Side-chain swaps in a minibinder against a bacterial SnoaL-like protein

The target, a bacterial SnoaL-like domain-containing protein: MKNKFILLTTLLITFSGITFANPTYENAESLIQKMWDSFIDGDIDAFSQTMSKDEDMVTFGTDASERWDSWQELEDSVALQFDAFDVISVERKNKSLKISNSGNTAWFSETVDWEFLSNGKTEAVKDIRYTGVMEYRNGQWKIVQFHCSVGVAGQVIEY

The starting binder, 91 residues long: MLSLLELAKEYPGTSFELDGYRVRAYEKDGKVIFKIYDLKRRKTVEKFAITAEDARELLKEYGVPAGEEFSLEQFQALAKAVLLEFIREIR

This is the structural model for those sequences.
């Protein structure tokens, strides 16, 4: 009987995480997942919440023409992507995330497989390299830079 | 005539658009998924799986009864009915 009250009080304190922002590995990692979830859900507001939105942030997509030199350029492109095709799934692989000694910067890399609908077809892109940098700002991790690429095979020089 | 799952596999992205919303259908993990996108807000507002039984009940409500298998026209009507139900519920 007293244990239910004590447990509820403890849970409220420990689960009132609004005042307990944590720059840990788990919180930084979960932000990357929220970013991918925003693509799967086609939700530009959710995508926006994962980004720093610096006016001069630089980001790269997989196409040669995809360098964005501002938040506005990135947002406009992602919104057009959500209008144009549907991401069905993102499989994250080979994940690595490191946090700086100061605890306020993180960098990550991973490879991802996409499945998406385009032009009445289900298509896949395998082994997209996704790398980026995050900063801890105002109690939350934000992505401040990222780069996507698809590898090009054909290096056969032995050494 | 195909099963509902086979139609979602053969005709992914079957869609209908009304009142600023777009529904699309596809197969994922052995399920038939409908996704409703708000074109003005640029966000997905509904995403759910439908069973063949629920699909038949919905189609019947809209005057398009179906059996164990479905035509492409019935699958297209299903996408329309799904969006119409969504629009009715958000009023």
């Amino acid at each position: 009987m007293k244990n239910k009250f004590i447990l509820l009080t403890t849970l409220l304190i420990t689960f009132s995480g609004i005042t307990f922002a944590n720059p840990t590995y788990e919180n930084a990692e979960s932000l990357i997942q929220k970013m991918w979830d925003s693509f799967i859900d086609g939700d530009i507001d959710a995508f926006s919440q994962t980004m720093s939105k610096d006016e001069d942030m630089v980001t790269f997509g997989t196409d040669a023409s995809e360098r964005w030199d501002s938040w506005q350029e990135l947002e406009d492109s992602v919104a057009l992507q959500f209008d144009a095709f549907d991401v069905i799934s993102v499989e994250r692989k080979n994940k690595s995330l490191k946090i700086s000694n100061s605890g306020n910067t993180a960098w990550f890399s991973e490879t991802v497989d996409w499945e998406f609908l385009s032009n009445g077809k289900t298509e896949a892109v395998k082994d997209i390299r996704y790398t980026g940098v995050m900063e801890y700002r105002n109690g939350q991790w934000k992505i401040v830079q990222f780069h996507c690429s698809v590898g090009v095979a054909g290096q056969v020089i032995e050494y | 005539m195909l099963s509902l799952l086979e139609l979602a596999k053969e005709y992914p992205g079957t869609s209908f658009e009304l009142d600023g919303y777009r529904v699309r259908a596809y197969e994922k993990d052995g399920k038939v998924i409908f996704k409703i996108y708000d074109l003005k807000r640029r966000k997905t507002v509904e995403k759910f799986a439908i069973t063949a039984e629920d699909a038949r009940e919905l189609l019947k409500e809209y005057g398009v009864p179906a059996g164990e298998e479905f035509s492409l026209e019935q699958f297209q009507a299903l996408a329309k009915a799904v969006l119409l139900e969504f629009i009715r519920e958000i009023r």

The site spans helices, strands and loops of the target. Its acidic residues include Asp41, Asp43, Asp83, Asp86 and Glu115, set among hydrophobic Ile40, Ile44, Ile88 and Leu117. The binder faces them with three strands and a loop.

All structures and outcomes here are computational predictions, and real binding may differ. Each mutant is built from and compared with the reference, the best design up to that point.

1. The first mutant has arginine in place of Tyr37 (binder strand 3) and tyrosine in place of Arg42 (strand 4). The predicted loss is large. In the reference, Tyr37 rests on target Phe82 and hydrogen-bonds to Asp83, while Arg42 forms a salt bridge with that same aspartate. The mutant cannot be placed reliably, suggesting that ring and charge are not interchangeable here.

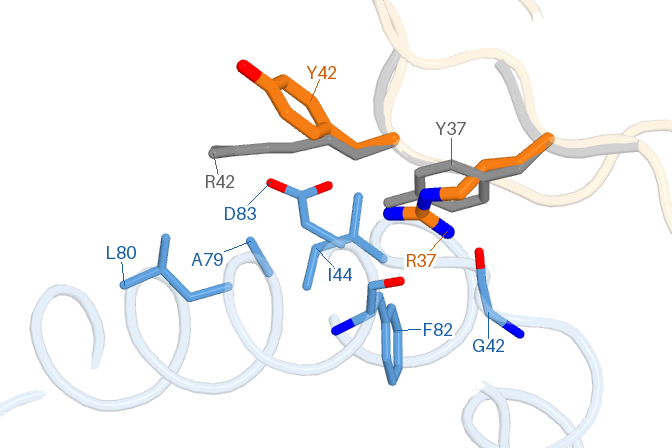
Arg37 and Tyr42 overlaid on the reference pose near target Phe82 and Asp83, with old side chains gray, new ones orange and target residues blue. These views use one predicted model apiece and draw its polar contacts as dashes; the description keeps to bonds found in a majority of the models.

2. With alanine in place of both Arg24 (strand 2) and Arg42, the binder underperforms badly in silico. These arginines pair with target Asp86 and Asp83, respectively. A methyl group offers neither their reach nor their charge, which may explain why no dependable binding mode emerges.

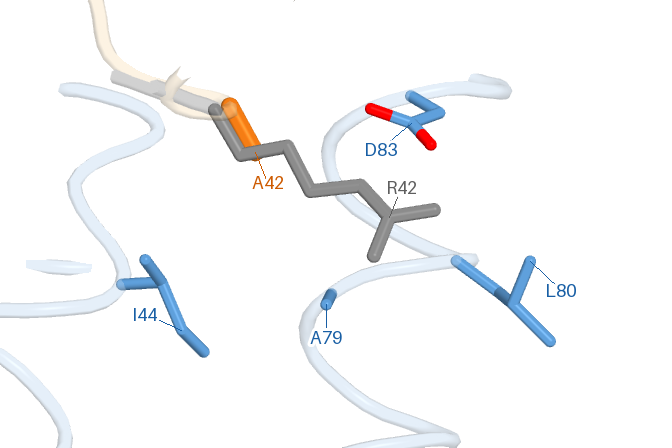
Alanine at binder position 42, overlaid on the reference pose near target Ile44, Ala79 and Asp83.

3. Arginine goes in place of Lys35 (strand 3) and Lys43 (strand 4), and lysine in place of loop residue Arg41. The modelled interaction gets stronger, and this mutant becomes the reference. Arg35 keeps the salt bridge to target Asp86 and the hydrogen bond to Ile40's backbone, and adds one to Asp41's backbone, plausibly because its guanidinium group has more donors. Arg43 still lies against target Asp43, while Lys41 gives up a marginal contact with Ile44.

Nearby, binder Tyr37 trades target Phe82 and its bond to Asp83 for the backbone of Gly42, and binder Arg22 loses a hydrogen bond to Asp83's backbone. No single swap can be credited.

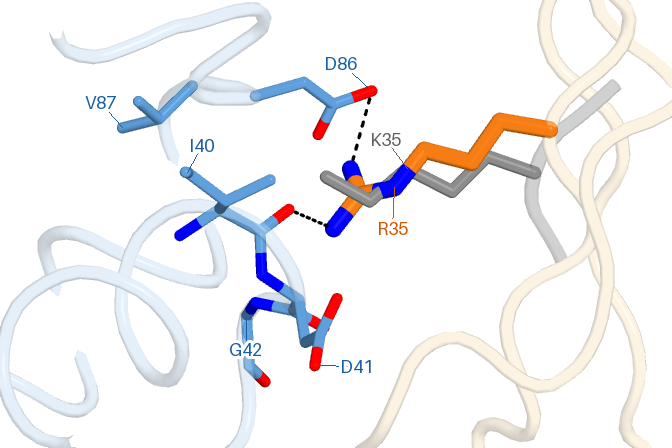
Arginine in place of Lys35, beside target Ile40, Asp41 and Asp86.

4. Alanine in place of loop residue Pro12, with serine in place of Arg22 and histidine in place of Tyr26 (both strand 2), is expected to hurt greatly. Pro12 nestles against target Leu117 and Lys121, and Tyr26 against Ile88, while Arg22 only grazes Asp86. Smaller side chains may cover the hydrophobic patch poorly, though the mutant's placement is too uncertain to tell.

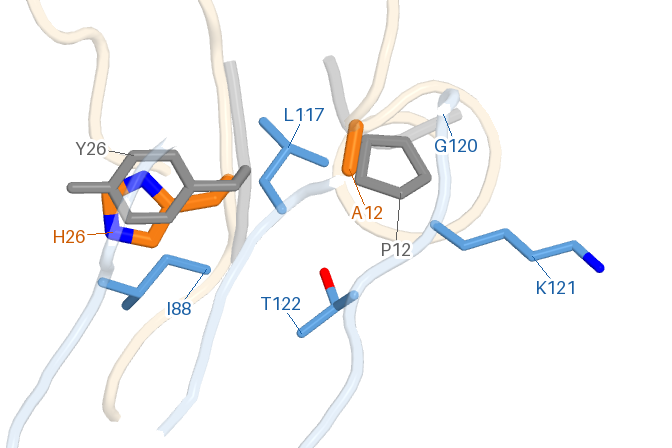
Ala12 and His26 overlaid on the reference pose near target Ile88, Leu117 and Lys121.

5. This mutant carries lysine in place of Arg22, phenylalanine in place of Arg35 and methionine in place of Arg43. It underperforms in silico by a wide margin. Positive charge disappears beside target Asp86 and Asp43, and phenylalanine cannot donate Arg35's hydrogen bonds, a likely reason the complex is left unresolved.

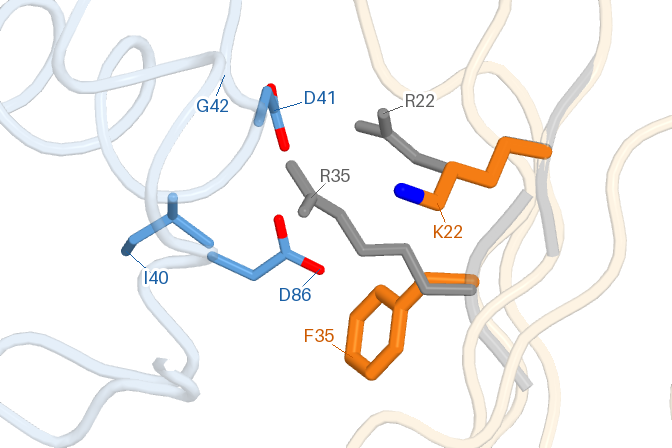
Phe35 and Lys22 overlaid on the reference pose near target Asp41 and Asp86.

6. Tyrosine in place of both Arg24 and Arg35, plus isoleucine in place of Tyr37, brings a steep predicted loss. Target Asp86 is stripped of both salt-bridge partners, and isoleucine has no hydroxyl to offer Gly42. Either could account for the lack of a credible docked arrangement.

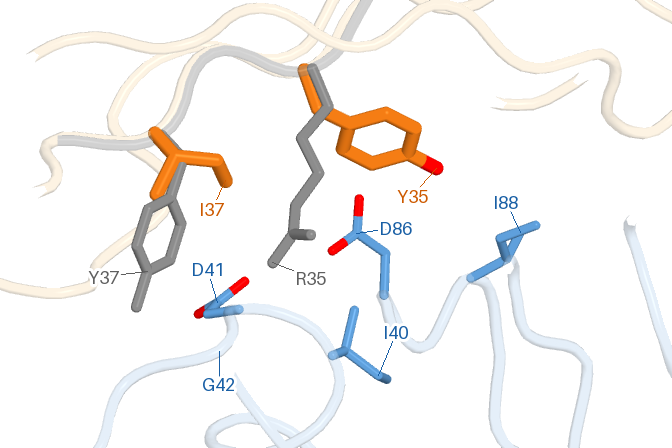
Tyr35 and Ile37 overlaid on the reference pose near target Gly42 and Asp86.

7. Phenylalanine goes in place of both Pro12 and Tyr26. The modelled interaction gets much weaker, with no trustworthy pose. Both positions face hydrophobic target residues, Leu117 and Ile88, so hydrophobicity alone seems insufficient. Proline's ring may hold the loop in shape, or the tyrosine hydroxyl may matter.

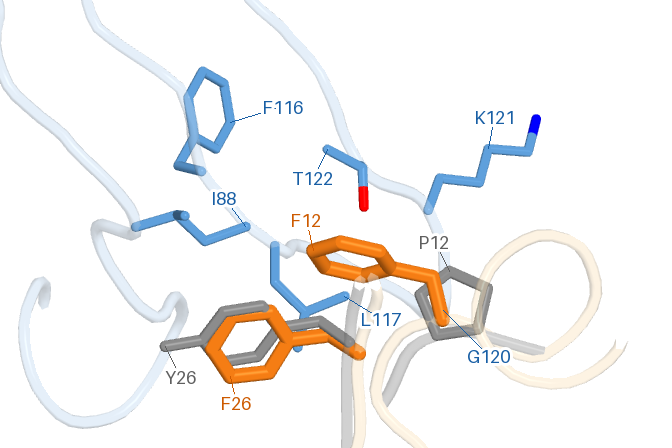
Phe12 and Phe26 overlaid on the reference pose near target Ile88, Leu117 and Lys121.

8. Lysine in place of Arg22 and tyrosine in place of Lys41 are together expected to hurt severely. Arg22 merely brushes target Asp86 and Lys41 has no lasting partner, so the contacts do not explain why the predicted complex becomes unreliable.

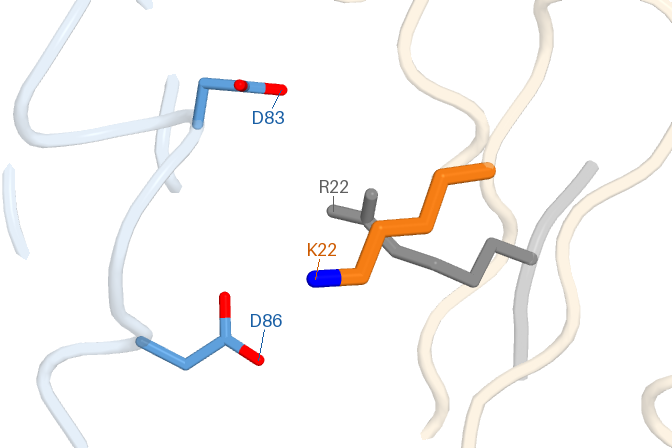
Lysine in place of Arg22, near target Asp83 and Asp86.

9. Next come glycine in place of Tyr37, lysine in place of Arg42 and glutamine in place of Lys47 (strand 4). A large predicted loss follows. In the reference these residues meet target Gly42, Ile44 and, faintly, Ile40. Glycine removes the whole ring and tends to destabilize strands, perhaps explaining why the binder finds no clear position.

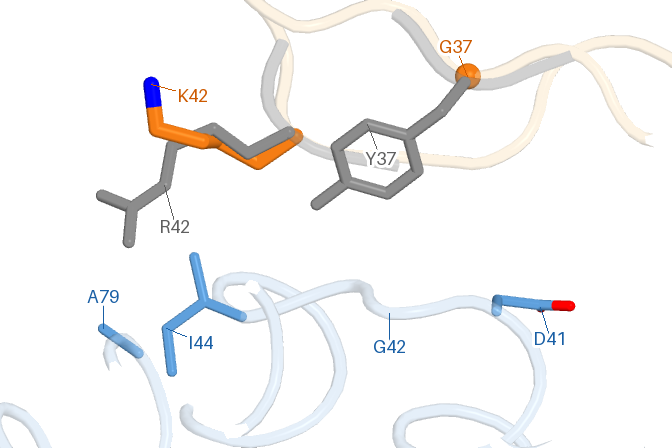
Lys42 and Gly37 overlaid on the reference pose near target Gly42, Ile44 and Ala79.

10. With histidine in place of Arg35, alanine in place of Arg42 and asparagine in place of Arg43, the mutant heavily underperforms in silico. Three long cations that meet target Asp86, Ile44 and Asp43 become shorter, largely neutral residues. Its docking is uncertain, consistent with a need for reach and charge.

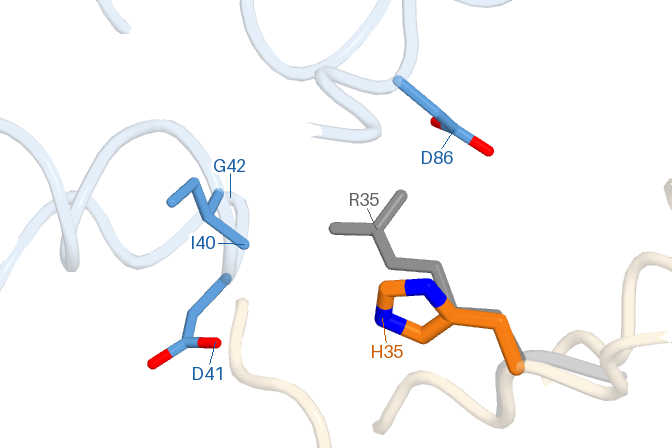
Histidine at binder position 35, overlaid on the reference pose near target Asp41 and Asp86.

11. The swaps here are arginine in place of Pro12, glutamate in place of Arg35 and arginine in place of Lys47. The modelled interaction weakens sharply, leaving no firm pose. Glu35 would confront target Asp86 with like charge, as would Arg12 near target Lys121. These possible repulsions obscure any effect of Arg47 beside target Ile40.

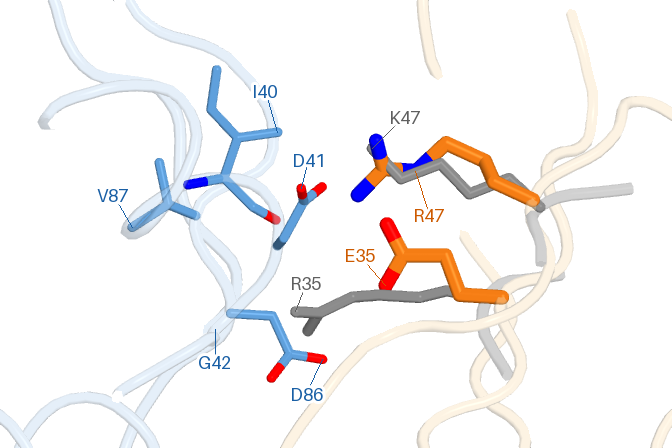
Glu35 and Arg47 overlaid on the reference pose near target Ile40, Asp41 and Asp86.

12. Alanine in place of Pro12, phenylalanine in place of Tyr26 and glutamine in place of Lys41 give a major predicted loss. The first two alter the residues covering target Leu117 and Ile88, and the third removes a charge with no steady partner. The complex is again ill-defined, so modest swaps are not necessarily safe.

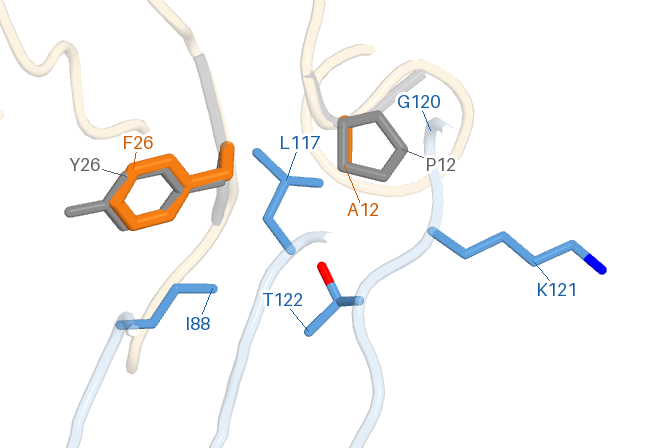
Ala12 and Phe26 overlaid on the reference pose near target Ile88 and Leu117.

13. A mutant with phenylalanine in place of Pro12, aspartate in place of Arg42 and methionine in place of Arg43 is expected to fare far worse. It cannot be docked convincingly. Strand 4 turns from basic to acidic near target Asp43 and Ile44, inviting repulsion, while the bulkier Phe12 may crowd target Leu117.

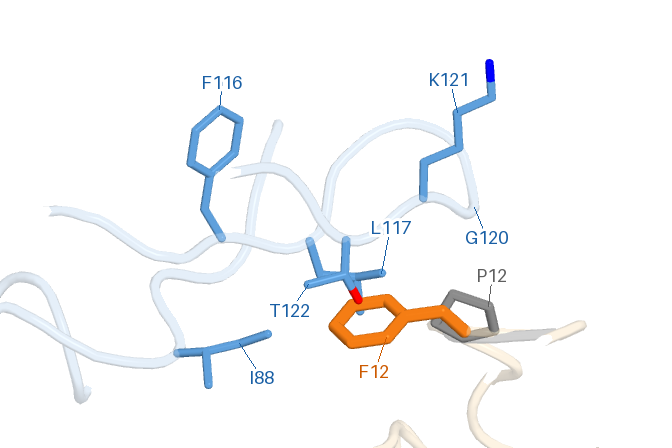
Phenylalanine at binder position 12, overlaid on the reference pose near target Leu117 and Lys121.

14. Tyrosine in place of Arg24 and leucine in place of Lys41 make the modelled interaction far weaker. Only Arg24 has a steady target contact, its salt bridge to Asp86. Losing it could explain the indeterminate pose, but mutant 8 warns against dismissing position 41.

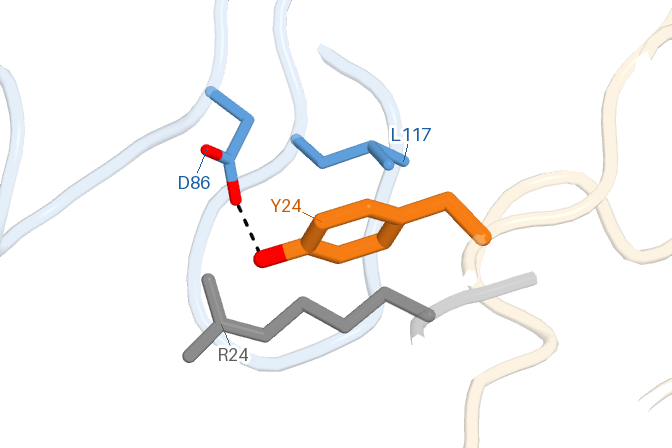
Tyrosine in place of Arg24, near target Asp86 and Leu117.

15. With tryptophan in place of Arg24 and histidine in place of Tyr37, the predicted loss is severe. Tryptophan cannot form a salt bridge with target Asp86, and histidine may be too short to reach Gly42. No reliable complex is available to check either idea.

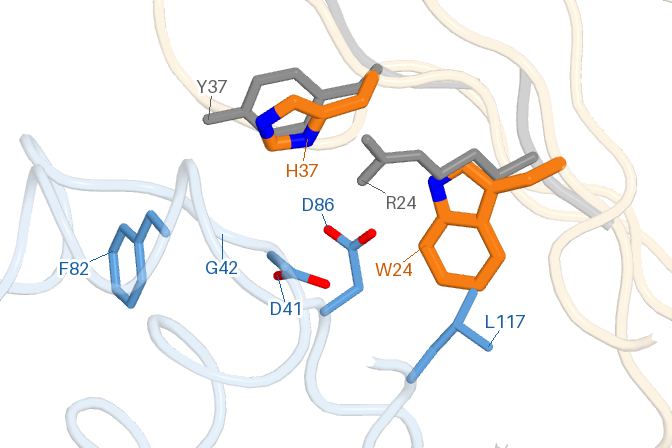
His37 and Trp24 near target Gly42, Phe82 and Asp86.

16. Alanine goes in place of Pro12, valine in place of Lys28 (strand 2) and isoleucine in place of Arg43. The mutant underperforms markedly in silico, with its orientation undetermined. Lys28 both lies along target Ile88 and pairs with Glu115, and valine could at best mimic the first role. The contacts with target Leu117 and Asp43 may suffer too.

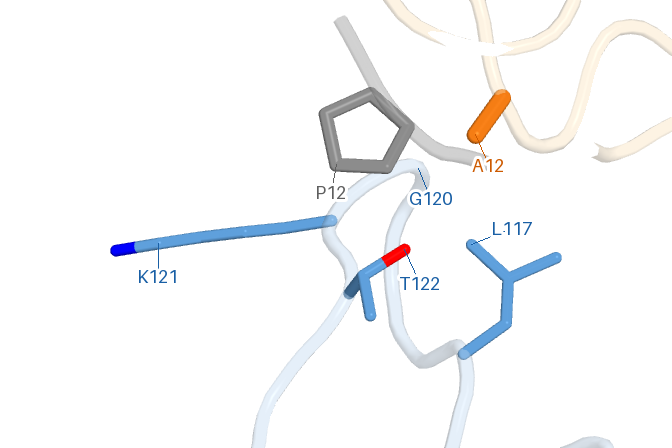
Alanine in place of Pro12, near target Leu117 and Lys121.

17. Valine in place of Ile36 (strand 3) and arginine in place of Lys47 yield a predicted gain, and both pass into the new reference. Where Lys47 only skims target Ile40, Arg47 hydrogen-bonds to its backbone and forms a salt bridge with Asp41, a double role that suits guanidinium. Position 36 makes no steady target contact before or after. Arg47 is the more obvious explanation, but the pose also shifts, and Val36 could contribute indirectly.

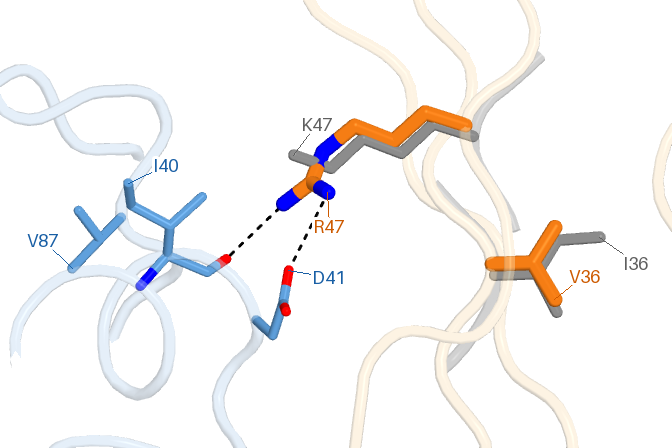
Arg47 and Val36 with target Ile40, Asp41 and Val87.

18. Glutamate in place of Ala77 and valine in place of Ile90, both in binder helix 3, leave the modelled interaction about the same. Neither position engages the target in either design, which fits the result. The reference stays.

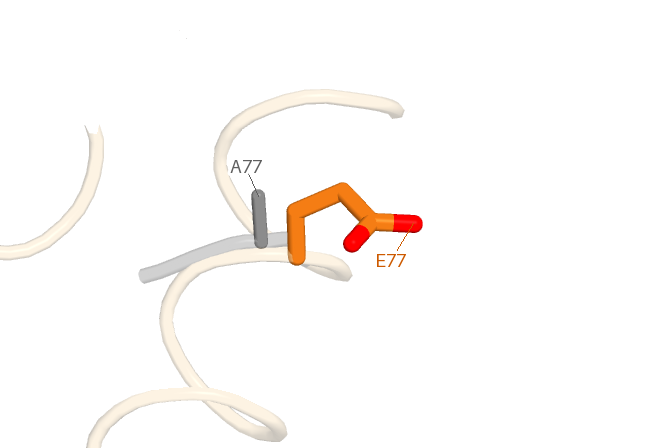
Glutamate in place of Ala77, with no target residue close enough to draw.

The best design is mutant 17, which carries Arg35, Val36, Lys41, Arg43 and Arg47. It far outperforms the starting binder in silico, and its interface is predicted with confidence.

Its sequence: MLSLLELAKEYPGTSFELDGYRVRAYEKDGKVIFRVYDLKKRRTVERFAITAEDARELLKEYGVPAGEEFSLEQFQALAKAVLLEFIREIR

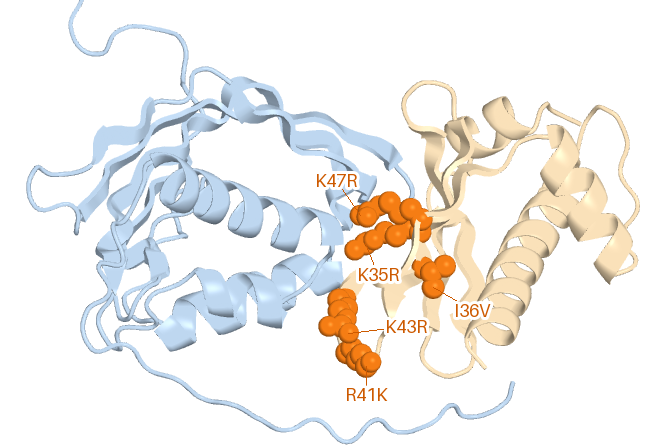
The final complex, with the target pale blue, the binder pale orange and side chains that differ from the start as orange spheres.

Against this target, the predictions favor long, positively charged side chains facing the acidic residues. Binder Arg24 and Arg35 pair with target Asp86, Lys28 with Glu115, Arg42 with Asp83 and Arg47 with Asp41, while Arg43 lies against Asp43. Arginine seems especially suitable where it can also reach the target's backbone, as positions 35, 42 and 47 do at Asp41, Ala79 and Ile40, respectively.

They also favor keeping binder Pro12 against target Leu117 and Lys121, Tyr26 on Ile88, Tyr37 at Gly42, and Thr44 hydrogen-bonded to Asp41's backbone, although Thr44 is never varied.

They disfavor neutral or acidic replacements for the basic residues, even Lys41 with no steady contact, and swaps of Pro12 or the two tyrosines. Every mutant combines several swaps, so these preferences are inferred from groups rather than established one position at a time.